Minibinder design against a Chloroflexota DUF5666 domain-containing protein

The target was a DUF5666 domain-containing protein from Chloroflexota: MANSEGPVLLSGGKTVAVAGTAEAIVSASRRVKSVVIIAKSGNTNRVYVGGADVNSATNGGLSAGQSVTIESVEWLDLADIYLNVGFNGEGVDFYAVKA

The starting binder was: STAKFIVSASQLAQLIGIILKQARKQGASSITVETRDGGVIRVRYSERTEAEVERRLRRFAEEVQ

In silico complex, binder last:
Amino acid sequence: MANSEGPVLLSGGKTVAVAGTAEAIVSASRRVKSVVIIAKSGNTNRVYVGGADVNSATNGGLSAGQSVTIESVEWLDLADIYLNVGFNGEGVDFYAVKA
Amino acid sequence: STAKFIVSASQLAQLIGIILKQARKQGASSITVETRDGGVIRVRYSERTEAEVERRLRRFAEEVQ
Repeated sequence: MANSEGPVLLSGGKTVAVAGTAEAIVSASRRVKSVVIIAKSGNTNRVYVGGADVNSATNGGLSAGQSVTIESVEWLDLADIYLNVGFNGEGVDFYAVKA
Repeated sequence: STAKFIVSASQLAQLIGIILKQARKQGASSITVETRDGGVIRVRYSERTEAEVERRLRRFAEEVQ
């Protein structure tokens, strides 16, 4: 396959300075086929992954080291994934396959 | 067009907001969600508002937990 390339991986991290404020996990649009979002091992409280209105009432969240994975057949935009935290400055790491 | 997502059954409820936003961005007329344990739902916008689509997905998320 002349134009086939192996997966292009990207990674990053996101913390939220003020608990209760939902923030996008990236600052710029990024299309990916899949992403694994992992609560940082140093977190003491749960973090909450979701859409722009995410908070502790919308889901049960992730304890340190727990993860959530989203795959899309065509693409998903990392800029539409938001993070809220139970304690100031906590967050996630994430790993994605570029679309 | 169909926006198709693969997620863990136990985590679907927390991801519905992301799924709906992505489907809107893709201009999709339907959403298919497959859970890793083999559940599948397809919901079409042709007969539904976005709020109705969200409710159907949330009901599915409860069923597969």

All structures and binding effects described here were predicted by computation, not observed in experiments.

In step 1, I to L at position 18, K to L at 25 and R to Q at 36 yielded a far looser predicted binder than the starting baseline. On the binder's first helix, I18 had packed against target G50, I70 and I81, and K25 had formed salt bridges with target D77 and D80. Binder loop residue R36 had paired with target E71. The variant had no reliable pose, but removing positive charges that faced acids was a plausible cost.

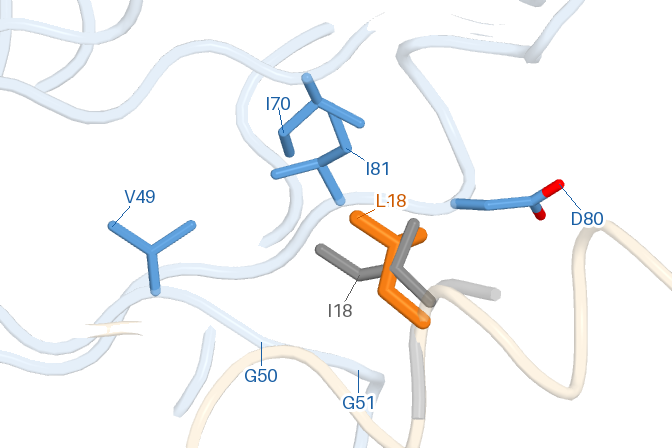
I to L at 18 near target G50, I70 and I81, with the old side chain gray, the new one orange and target residues blue. Here and below, any dashes link polar atoms that lie close in one sampled model; only those that persist from model to model count as bonds in the text.

The step 2 variant, with Q to A at position 11, K to E at 25 and R to Y at 36, lost much predicted strength against the baseline. Binder A11 still touched target V68 but could not hydrogen-bond to the S67 backbone. Binder Y36 traded the salt bridge to target E71 for a hydrogen bond and packing. Binder E25 put a negative charge beside target D80, probably turning attraction into repulsion.

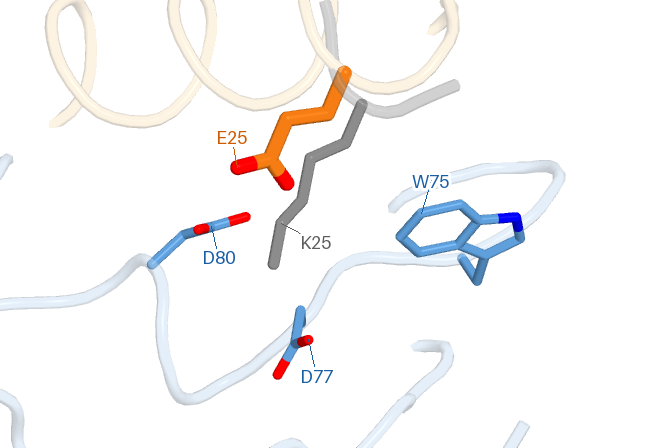
K to E at 25, with target W75, D77 and D80.

When step 3 introduced Q to H at position 11, L to N at 15 and Q to R at 26, predicted binding declined sharply. Binder L15 had rested on target V68 and I70, a hydrophobic patch likely to suit asparagine poorly. Both replaced glutamines had hydrogen-bonded to the target backbone. The new contacts could not be modelled dependably.

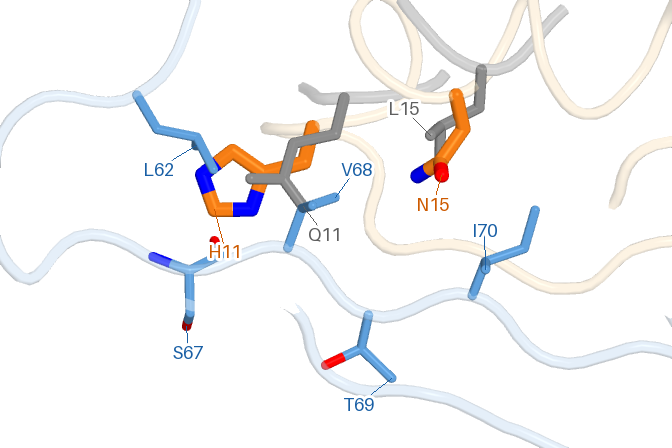
Q to H at 11 and L to N at 15, with target S67, V68 and I70.

In step 4, I to R at position 6, I to S at 18 and K to M at 25 yielded a much looser predicted binder, with no trustworthy placement. Serine was probably too small and polar to replace binder I18 against target I70 and I81, and methionine lacked the charge behind the lysine's salt bridges.

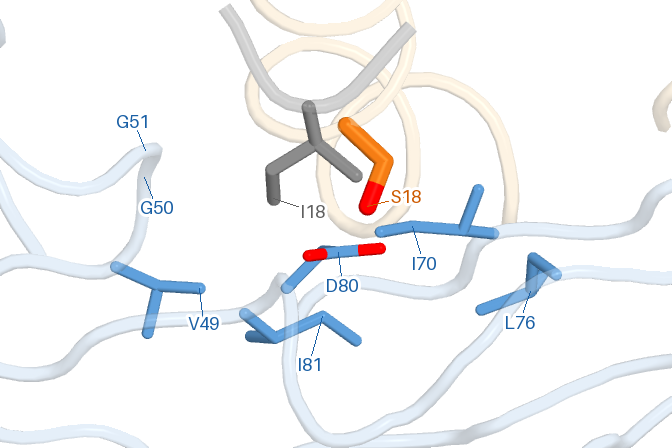
I to S at 18, laid onto the baseline pose, with target G50, I70 and I81.

The step 5 variant, with Q to R at position 14, K to M at 25 and Q to T at 26, fell far below the baseline in computed strength. Binder Q14 had touched target N59, while binder K25 and Q26 had both leaned on target W75. The pose was uncertain, but disturbing both tryptophan contacts while removing a charge may have loosened that end of the helix.

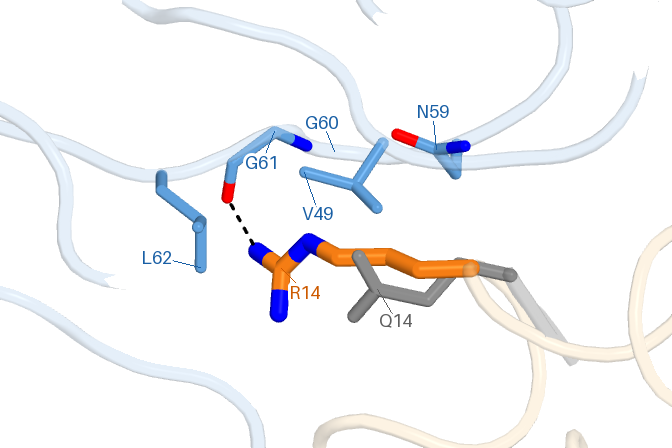
Q to R at 14, with target V49, N59 and L62.

When step 6 introduced K to E at position 4 and I to V at 6, predicted binding declined steeply. Both residues, on the binder's first strand, kept their backbone hydrogen bonds to target V73 and E71, so the contacts did not explain the loss. Added negative charge near an acidic stretch of the target was one possibility.

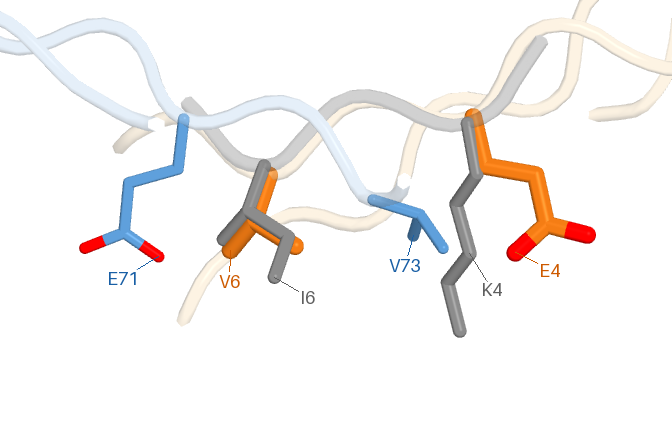
K to E at 4 and I to V at 6, with target E71 and V73.

In step 7, L to E at position 15, K to R at 21 and R to W at 36 yielded a far weaker predicted binder that could not be placed with confidence. Burying glutamate against target V68 and I70 would probably have been costly. Tryptophan also could not reproduce the salt bridge to target E71, although arginine retained the charge that had paired binder K21 with target D80.

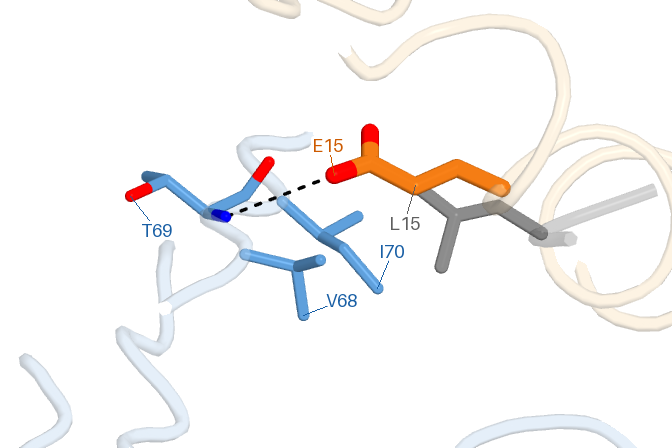
L to E at 15, with target V68, T69 and I70.

In step 8, the modelled interaction with I to H at position 18, K to R at 21 and Q to F at 26 lost a great deal of strength. No convincing pose emerged. Polar histidine may have fitted the isoleucine's hydrophobic site badly, and a phenylalanine side chain could not hydrogen-bond to the backbone of target W75.

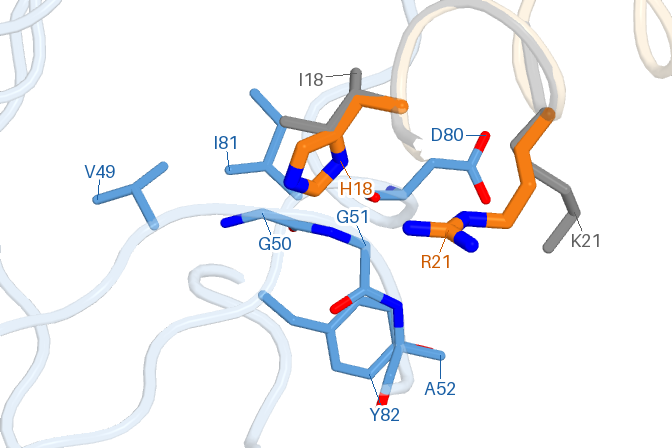
I to H at 18 and K to R at 21, laid onto the baseline pose, with target G50, D80 and I81.

When step 9 introduced I to L at position 6, Q to P at 11 and L to A at 15, predicted binding dropped heavily, leaving the pose unresolved. Proline lacked the amide that had reached the backbone of target S67 and may have strained the helix. Alanine probably covered too little of target V68 and I70.

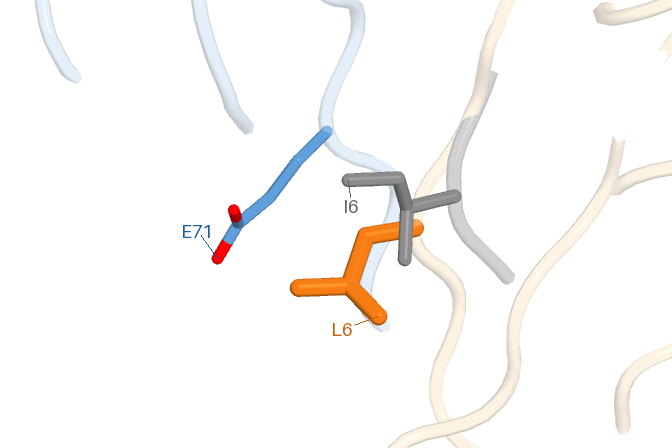
I to L at 6, with target E71.

In step 10, Q to M at position 14 and R to E at 42 yielded a tighter predicted binder, which became the baseline. Where binder Q14 had packed only against target N59, methionine also reached V49, G61, L62 and V68. Its flexible, nonpolar chain seemed well suited to this largely hydrophobic patch. Binder position 42, on the third strand, made no lasting target contact before or after, but the two substitutions were not tested separately.

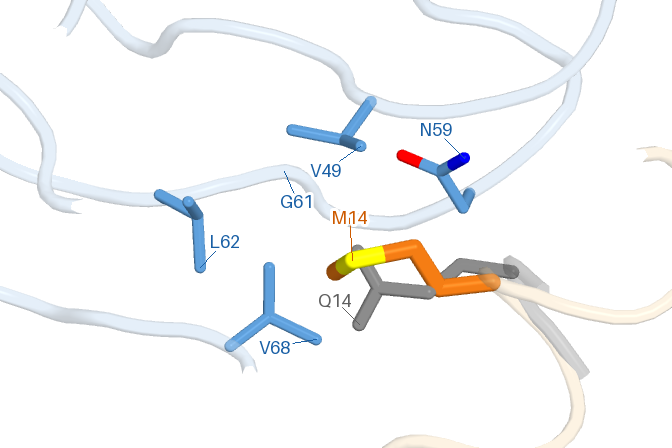
Q to M at 14, with target V49, N59, G61, L62 and V68.

The step 11 variant, with I to K at position 6, Q to M at 11 and L to Y at 15, lost much predicted strength against the new baseline and had no dependable pose. Methionine could not supply the glutamine's hydrogen bonding, and tyrosine may have been too bulky or polar for target V68 and I70.

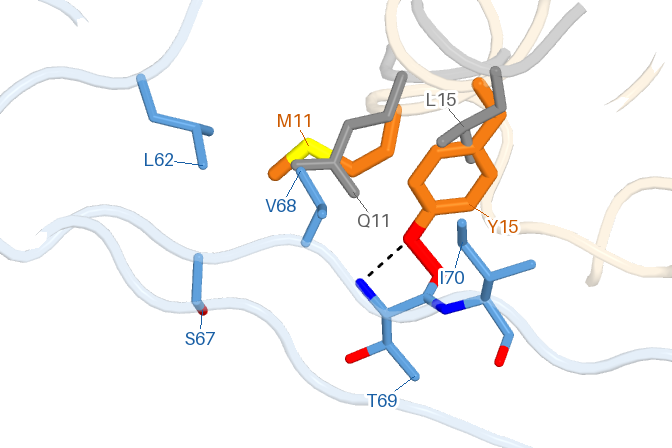
L to Y at 15 and Q to M at 11, with target S67, V68 and I70.

When step 12 introduced K to H at position 4, I to V at 31 and E to D at 50, predicted binding improved, and all three were carried forward. Binder H4 kept the backbone pairing and packing with target V73 and added a hydrogen bond from its own backbone to target S72. Binder V31, on the second strand, and D50, on the second helix, had no persistent target contact, while binder M14 lost touch with target N59. The added bond may have helped, though no substitution was isolated.

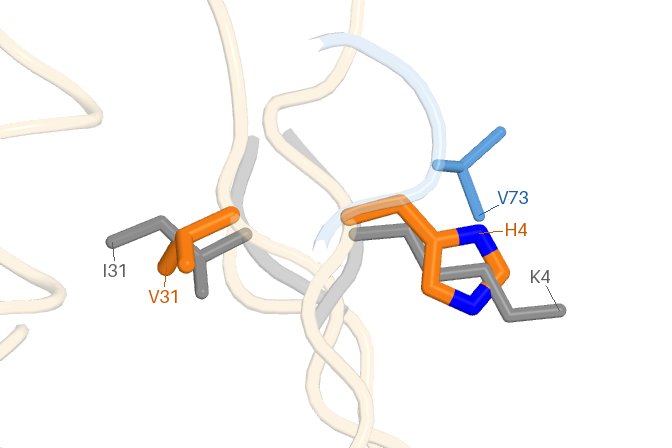
K to H at 4 and I to V at 31, with target V73.

In step 13, S to D at position 8, G to D at 17 and Q to H at 22 yielded a tighter predicted binder and the next baseline. Binder H22 kept the glutamine's packing on target L76 and D77 and its bond to the D77 backbone, and also packed against W75 and D80. Binder D8, in a loop, made no stable contact, and binder D17 only grazed target G51. Elsewhere, binder H4, F5 and I19 gained contacts with target E74, L76 and I70, respectively. The histidine ring may have seated the helix better, but the aspartates could also have contributed.

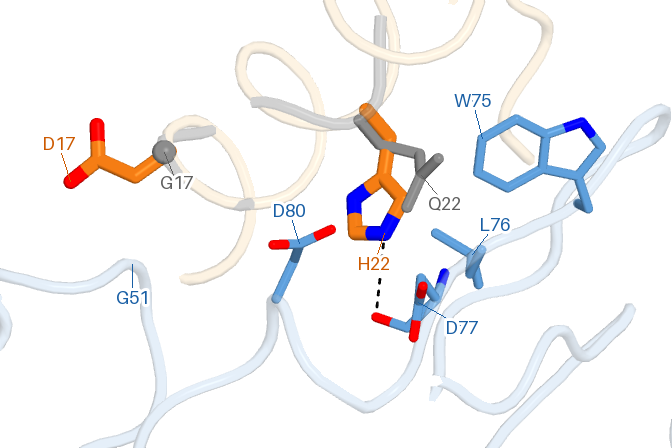
Q to H at 22 and G to D at 17, with target G51, W75, L76, D77 and D80.

In step 14, the predicted interaction with Q to N at position 11 and K to S at 25 weakened greatly against the baseline. Binder N11 still touched target V68 but lost the hydrogen bonds to the S67 and T69 backbones, presumably for lack of reach. Binder S25 gave up the packing on target W75 and the salt bridges to D77 and D80. Binder H22 also lost its bond to target D77, and a regained salt bridge from binder K21 to target D80 did not compensate.

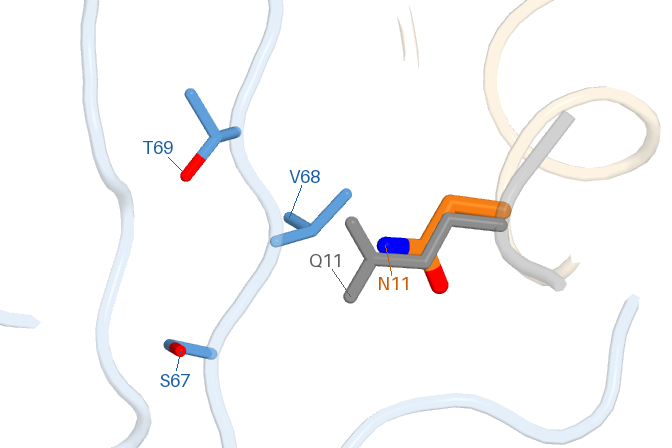
Q to N at 11, with target S67, V68 and T69.

When step 15 introduced L to F at position 15, D to S at 17 and H to Q at 22, predicted binding declined. Binder F15 added contact with target T69, but neighboring binder M14 left target G61 and L62 while gaining V49, suggesting that the ring crowded it. Binder Q22 lacked the histidine's packing on target D80, and binder S17 still only brushed target G51.

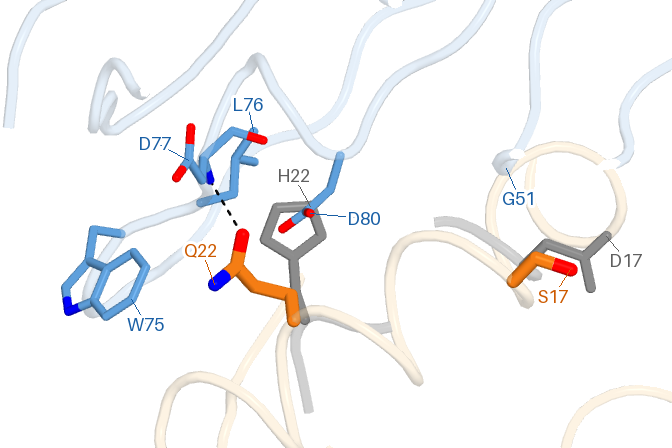
H to Q at 22 and D to S at 17, with target G51, W75 and D80.

In step 16, A to V at position 3, D to N at 17 and R to S at 36 yielded a looser predicted binder. Binder V3 lost a faint contact with target E74, and binder N17 merely skimmed target G51 and D53. Binder S36 gave up the salt bridge to target E71, a plausible cost, although hydrogen bonds from binder H4 to target E74 and binder Q11 to target T69 also disappeared.

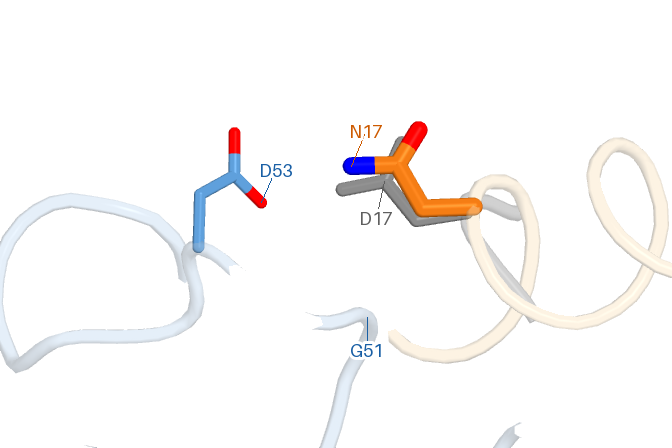
D to N at 17, with target G51 and D53.

The best design combined the substitutions of steps 10, 12 and 13, had a confidently modelled interface and was predicted to bind far better than the start: STAHFIVDASQLAMLIDIILKHARKQGASSVTVETRDGGVIEVRYSERTDAEVERRLRRFAEEVQ

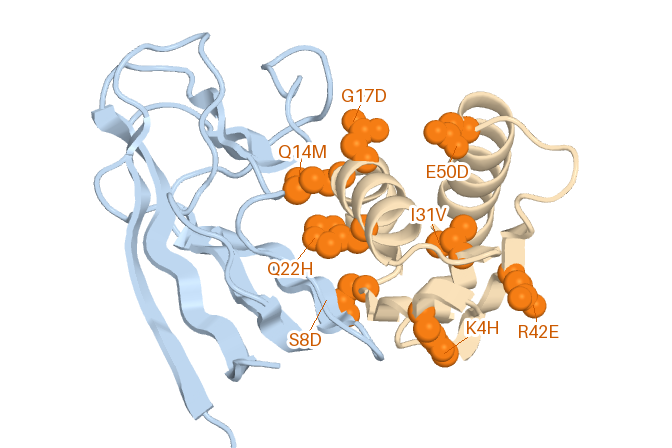
The final complex, with the target pale blue, the binder pale orange and side chains that differ from the start as orange spheres.

The predictions favored a binder whose first strand paired, through the backbone at positions 4 and 6, with target V73 and E71. Beside it, they favored a helix presenting nonpolar, nonaromatic M14, L15, I18 and I19 to the target surface around L62, V68, I70 and I81. Around that core, the preferred binder residues were Q11 and Q26 for hydrogen bonds to the target backbone, H22 for packing around target W75 and L76, K21 and K25 facing target D80, with K25 also reaching D77, and R36 facing target E71.

The predictions disfavored variants that removed the positive charge at binder position 25 or 36, replaced Q11, or put small, polar or aromatic residues at 15 or 18. Even conservative changes at 6 and 18 appeared only in much poorer variants. Because every step combined substitutions, these preferences for individual positions remained inferences.